Let's start with a phenylalanine. It sits on a loop of our target, the peptidase C24 domain of the feline calicivirus genome polyprotein, and the first helix of a 68-residue minibinder gathers around its ring.

Here is the target: GPGTKFHKNAIGSVTDVCGEHKGYCVHMGHGVYATVAHVAKGDSFFLGERIFDLKTNGEFCCFRSTKILPSAAPFFPGKPTRDPWGSPVATEWKPKPYTTTSGKIVGCFATTSTETHPGDCGLPYIDDNGRVTGLHTGSGGPKTPSAKLVVPYVHID

And here is the starting binder: MLDEEFKQSVKELKERRAKYRRELAEARKAGDKEEAAELEAALKILNFLIRFFEELVKDEEAKEEAAQ

Predicted structure:
Amino acid sequence: GPGTKFHKNAIGSVTDVCGEHKGYCVHMGHGVYATVAHVAKGDSFFLGERIFDLKTNGEFCCFRSTKILPSAAPFFPGKPTRDPWGSPVATEWKPKPYTTTSGKIVGCFATTSTETHPGDCGLPYIDDNGRVTGLHTGSGGPKTPSAKLVVPYVHID
Amino acid sequence: MLDEEFKQSVKELKERRAKYRRELAEARKAGDKEEAAELEAALKILNFLIRFFEELVKDEEAKEEAAQ
């Protein structure tokens, strides 16, 4: 599967035109999917169907598809307690602006021992009730390699 | 046609929004700036999701009326 312990039948691959994996999306029900903007921008596809008419708010975005995954995992933004692989996370909210390539943010950072890679963006973080509370959007630099940037966060620039 | 599970999910999102609004007020009153920032970010995404789903409901209702 996509490397998650939870909701694996609700997680899909977002690809380029050649079918190469770019990142993940999560089925919220009724053909509605959540993902991250840098995964879905440009010419992106889900199960062979072009993704169009993205609705975005910062790095969080939604799209509709005629392709329906077997399960759904509704997105309830909040503080996660587990990463996509089931490892415990501790969360830290940066109280001062943190500079990214997309602007300044106040964001949720989840500290986890799990190593992540660029294609992991869009994978869901969950709470103790198994609800999806955030999506993977990046990882910390050399000084904080265990820290993971997770939606929700706010652009403040 | 949207089913009852979908409508229940939208209702739950709205209930969570109300809960977070109350918690945000308490965090501001207590001077807990970190908790307030977390709740503000969560509320921004919750509001976006609720609007998206409300538009989806409107779109599906319009399609059903046009098909009659």

That ring is the target's F76. The binder's second helix runs past the neighboring P77 and across target strands carrying M28, V32 and F60. Every structure and every effect on binding here is a computer prediction, not a measurement.

## Trial 1: F53W

We begin on helix 2, where the binder's F53 rests against the target's M28 and V32. The F53W variant's predicted engagement with the target remains about steady. Tryptophan keeps those partners and reaches target G29 and H30, but the binder's L2 and D3 let go of H30. Gains and losses may cancel, and we keep F53.

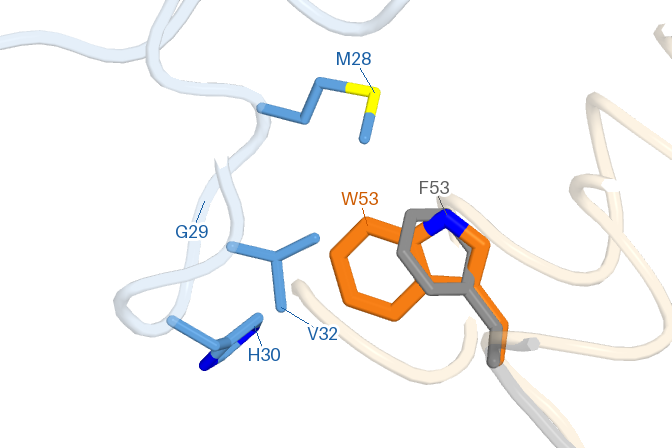
F53W is shown with the old side chain in gray, the new one in orange, and target M28, G29, H30 and V32 in blue. Dashes in these pictures mark polar contacts in a single prediction; the discussion ignores those that don't recur across predictions.

## Trial 2: E38F

The binder's E38, on helix 2, forms a salt bridge with target K79 and touches W93. So here's the deal with E38F: it is predicted to bind better, and it becomes the best design so far. The ring lies against the target's G78 and K79. Glycine leaves its backbone accessible and lysine has a long hydrocarbon stem, so this loop may reward nonpolar contact more than charge pairing.

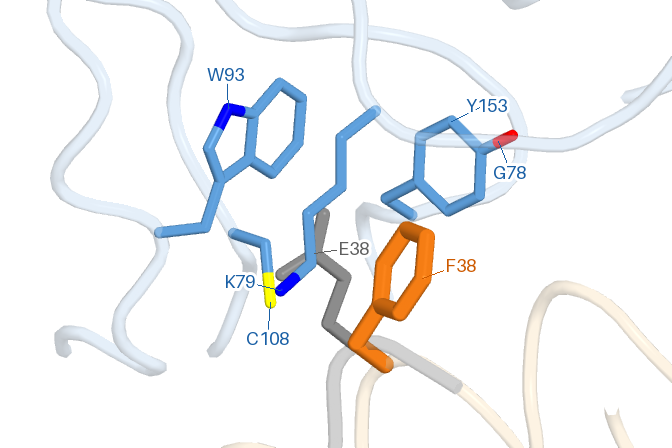
E38F appears among target G78, K79, W93, C108 and Y153.

## Trial 3: F52V/L56Y

Further along helix 2, F52 sits among target V32, K55, C62 and R64, while the binder's L56 only grazes V32 and R64. For F52V/L56Y, the prediction is that binding holds. Valine retains only K55, while tyrosine covers V32, K55 and R64. A ring one turn along may make up for the ring removed. We keep neither substitution.

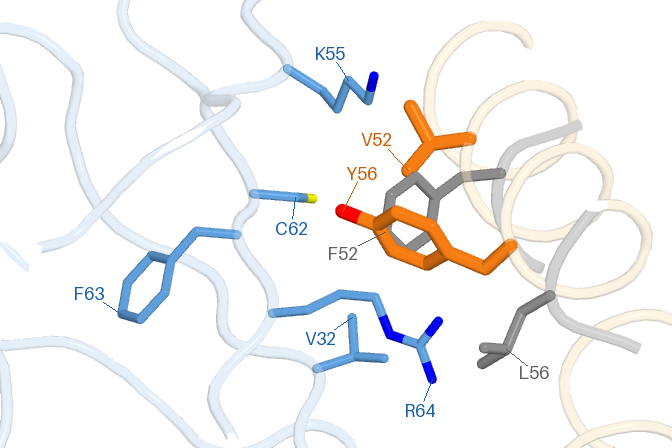
F52V/L56Y is drawn with target V32, K55, C62, F63 and R64.

## Trial 4: Y20K/A41V

On helix 1, Y20 hydrogen-bonds to the backbone of target P77; on helix 2, A41 touches target Y153. Here's what Y20K/A41V does to this binder: it sharply lowers predicted affinity, so we leave it behind. Lysine leans on target F76 without making that hydrogen bond, valine still meets Y153, and the binder's E12 loses target F76 and R131. Losing the tyrosine's anchor is a plausible cause, but this pair cannot separate the two substitutions.

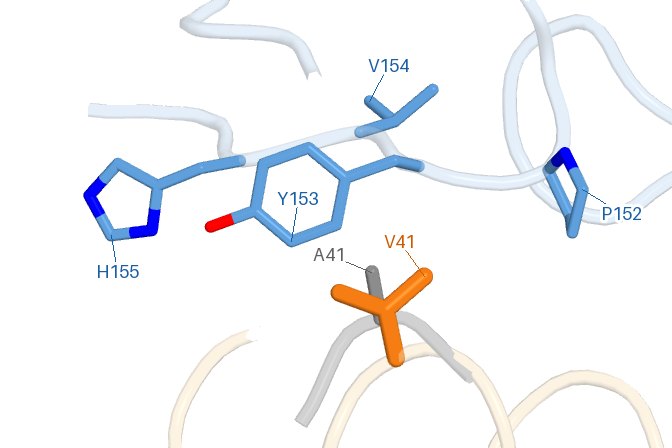
A41V is shown beside target P152, Y153, V154 and H155.

## Trial 5: M1S

At the binder's tip, M1 just brushes target H30. With M1S, the binder is expected to hold the target much as before. Serine finds no lasting partner, and although contacts shift elsewhere, this end of the chain probably contributes little. M1 stays.

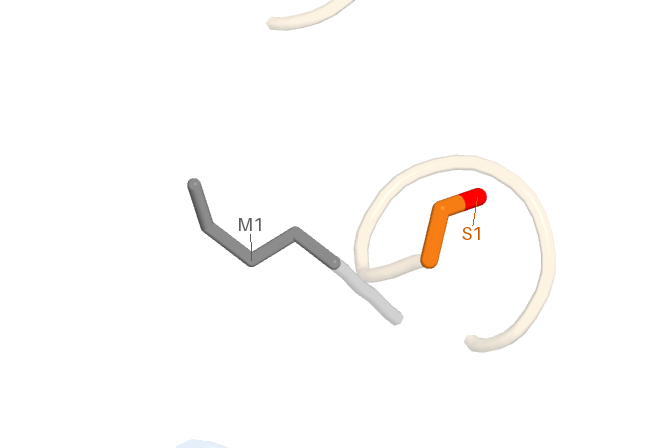
M1S is shown with no target residue near enough to draw.

## Trial 6: F52W/L56I

Back on helix 2, F52 lies across the target's strands, with L56 skimming target V32 and R64. The binder with F52W/L56I roughly matches the best design so far in computed binding. Tryptophan adds target F63 and isoleucine touches R64, but the binder's L49 loses target P77. There seems to be room for a bigger ring without any net reward, so we move on without the pair.

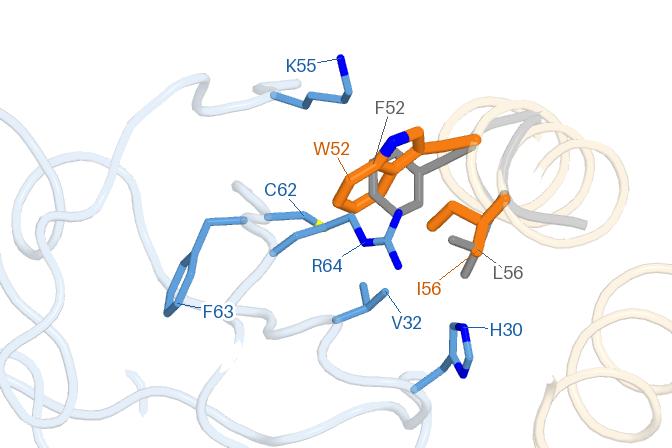
F52W/L56I faces target H30, V32, K55, C62, F63 and R64.

## Trial 7: F38A/A41V

Now take the binder's F38, against target G78 and K79, together with its helix 2 neighbor A41, against target Y153. The F38A/A41V variant's modelled engagement fades dramatically, and we drop it. Alanine makes only glancing contacts around target W93, and the binder's E35 loses its salt bridge to K79. Valine spreads over target P152, Y153 and V154. Uncovering the G78 and K79 loop could explain the loss, although valine may share the blame.

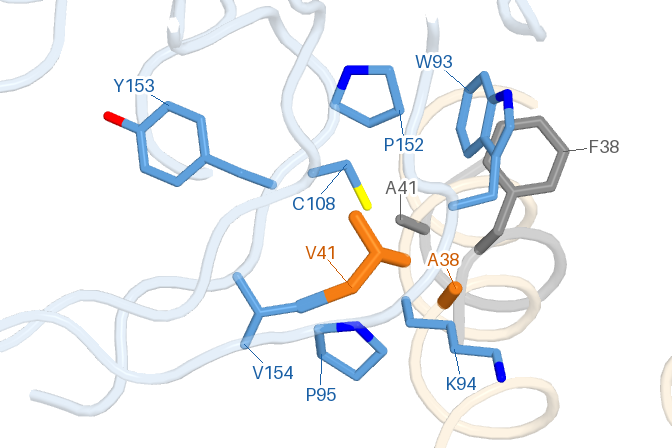
F38A/A41V is drawn with target W93, K94, P95, C108, P152, Y153 and V154.

## Trial 8: L13Y

On helix 1, L13 leans on our opening ring, target F76. The story with L13Y is that predicted binding stays about the same. Tyrosine keeps that contact and hydrogen-bonds to the backbone of target F75. Meanwhile, the binder's R16 loses its hydrogen bonds to the backbone of target F76 and P77, so this may be an even trade. The best design so far is unchanged.

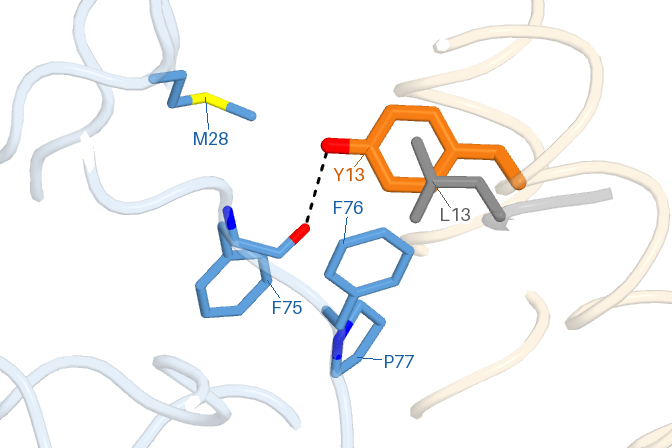
L13Y sits beside target M28, F75, F76 and P77.

## Trial 9: E12D/R16Y

Both of these helix 1 residues touch target F76. E12 also pairs with target R131, and R16 bonds to the target's backbone at F76 and P77. Under E12D/R16Y, computed binding holds. The shorter aspartate scarcely reaches F76 and lacks the salt bridge, while tyrosine covers F76 and P77 and keeps the bond to P77. Its added packing may offset the loss. Neither substitution goes forward.

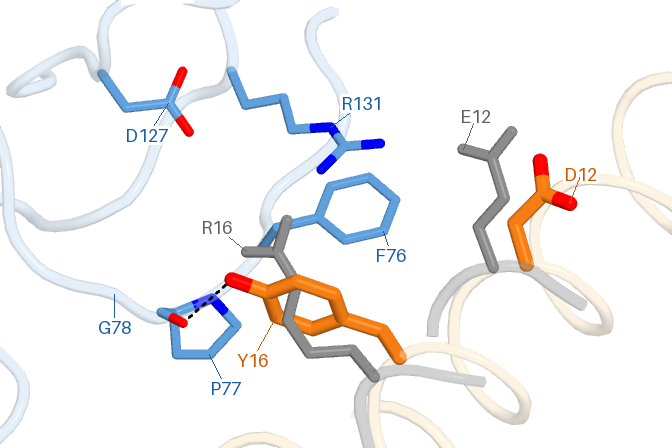
E12D/R16Y appears with target F76, P77, G78, D127 and R131.

## Trial 10: F38Y

Next we add a hydroxyl to the binder's F38, the ring lying on target G78 and K79. What does F38Y do? It lowers predicted affinity, and phenylalanine stays. Tyrosine gains hydrogen bonds to that loop's backbone and touches target C108, while the binder's A41 loses target Y153. Stripping water from a hydroxyl has a cost, but the contacts don't clearly explain this result.

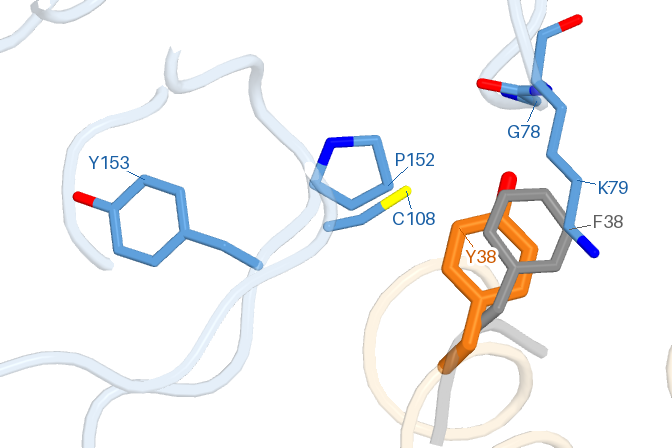
F38Y is shown among target G78, K79, C108, P152 and Y153.

## Trial 11: F6Y/R16E

On helix 1, F6 rests on target H30, and R16 holds the target's backbone at F76 and P77. With F6Y/R16E, the binder is predicted to bind more avidly, and this becomes the best design so far.

Tyrosine hydrogen-bonds to the target's H30 backbone and to R64, and also touches V32. Glutamate gives up the backbone bonds but stays on F76, taking over the salt bridge to target R131 from the binder's E12. An acid should suit that positive neighbor better than arginine does, yet either substitution, or both, could supply the gain.

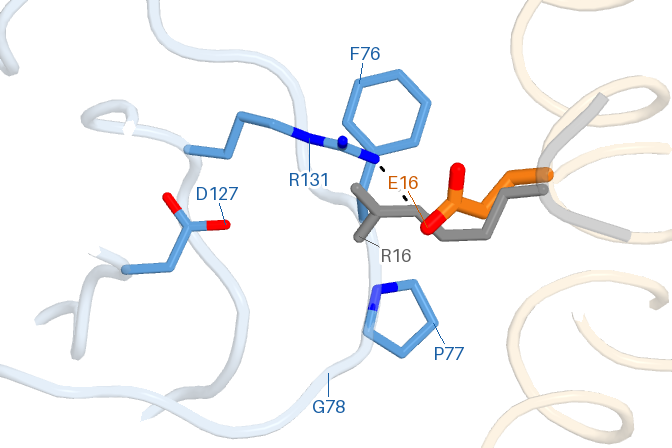
R16E is drawn with target F76, P77, G78, D127 and R131.

## Trial 12: L13Y/K44E

Here L13, on helix 1, touches target F76, and K44, on helix 2, touches target N57. The binder with L13Y/K44E is computed to slightly outbind the best design so far, so we carry both substitutions forward. Tyrosine again bonds to the backbone of target F75, and glutamate adds a hydrogen bond to N57, whose amide is a natural donor. L13Y alone makes little difference in trial 8, which hints at K44E, but the binder's position 16 has also changed since then.

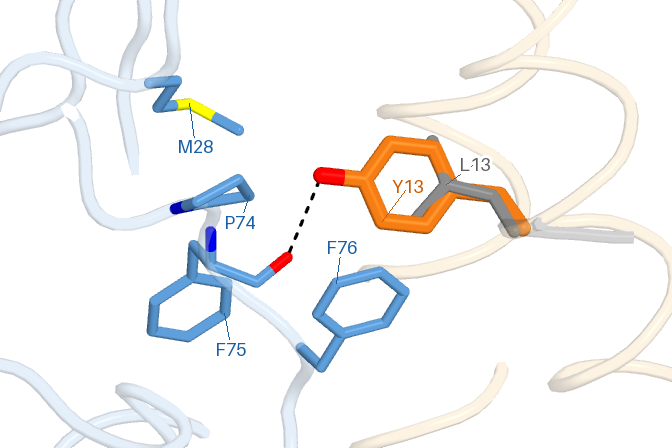
L13Y appears beside target M28, P74, F75 and F76.

## Trial 13: E5G/F38Y

The binder's E5, on helix 1, now hydrogen-bonds to target H30, and its F38 touches target G78, K79, C108 and P152. The E5G/F38Y variant's engagement is predicted to remain steady. Glycine nearly loses H30, and tyrosine trades C108 and P152 for target W93. The hydroxyl's penalty in trial 10 may therefore depend on its surroundings. We take neither substitution.

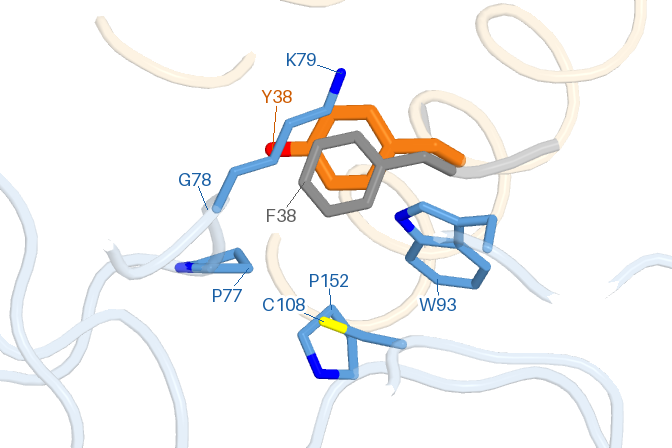
F38Y is drawn with target P77, G78, K79, W93, C108 and P152.

## Trial 14: A41V

Now A41V comes alone, at a helix 2 position touching target P152 and Y153. Here's the deal: modelled binding is about the same, and alanine stays. Valine keeps both partners and adds target W93, so it appears to fit. That points toward Y20K and F38A as the costly substitutions in trials 4 and 7, with the caution that those trials use an earlier design.

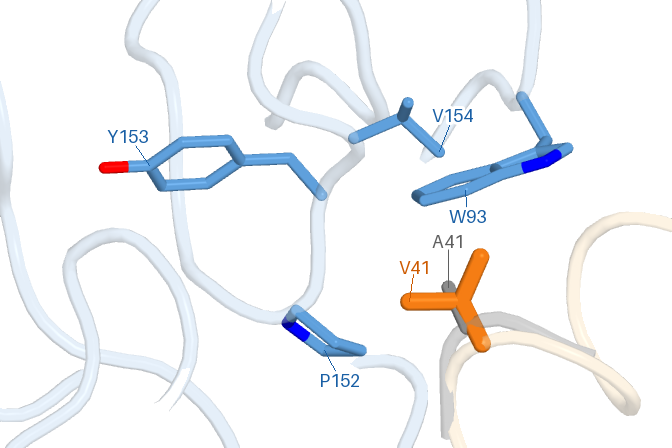
A41V sits among target W93, P152, Y153 and V154.

## Trial 15: E12T/F38T

Threonine replaces both the binder's E12, against target F76, and its F38, spanning target G78, K79, C108 and P152. For E12T/F38T, binding is expected to hold. The threonines retain F76 and K79 respectively, and the binder's E34 gains a hydrogen bond to the backbone of target W93. So a ring at position 38 seems dispensable here, perhaps because the rest of the interface now offers more support. The pair is not carried forward.

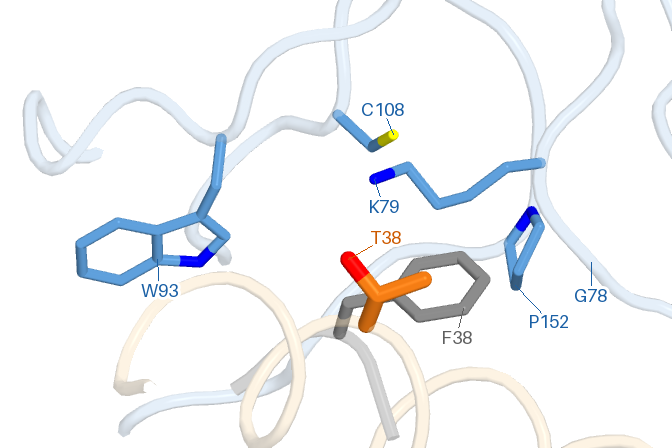
F38T is shown with target G78, K79, W93, C108 and P152.

## Trial 16: D3A/E5G

Early in helix 1, D3 has no stable partner, while E5 touches and hydrogen-bonds to target H30. Here's what D3A/E5G does: it leaves predicted affinity essentially unchanged. Alanine stays clear of the target and glycine only brushes H30, suggesting that this peripheral hydrogen bond is worth little. We keep D3 and E5.

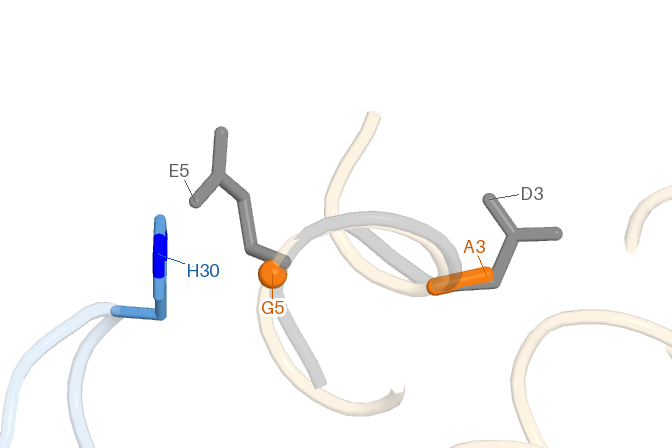
D3A/E5G appears with target H30.

## What this target wants

The best design overall comes from trial 12. It carries F6Y/L13Y/R16E/E38F/K44E, its interface is modelled with confidence, and it is predicted to bind far better than the start.

Here is its sequence: MLDEEYKQSVKEYKEERAKYRRELAEARKAGDKEEAAFLEAALEILNFLIRFFEELVKDEEAKEEAAQ

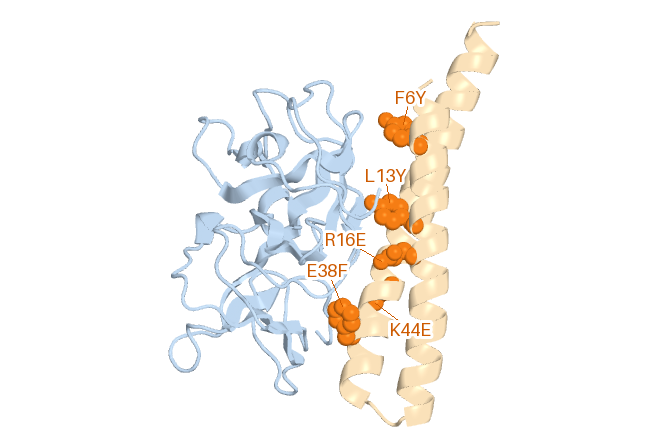
The whole final complex shows the target in pale blue, the binder in pale orange, and side chains that differ from the start as orange spheres.

So what do the predictions favor? The foundation is a nonpolar face on helix 2, where I45, F48, L49, F52 and F53 cover the target's strands around M28, V32 and F60. Larger rings at 52 and 53 bring no clear gain. At binder position 38, the predictions favor an uncharged side chain that reaches target K79. Phenylalanine is the best supported choice, although threonine and tyrosine are tolerated in later combinations. Alanine is enough at binder position 41.

Around that core, they favor tyrosines at binder positions 6 and 20, and perhaps 13, each bonding to the backbone of a target loop. They also favor glutamate at 16, facing target R131, and more tentatively at 44, facing target N57. Remember that these preferences rest on paired substitutions.

Finally, the predictions caution against swapping the binder's Y20 for lysine or trimming its F38 to alanine, at least alongside A41V. And they warn us against judging a design by added hydrogen bonds alone, because a new bond at this site can come with no predicted gain, or even a loss.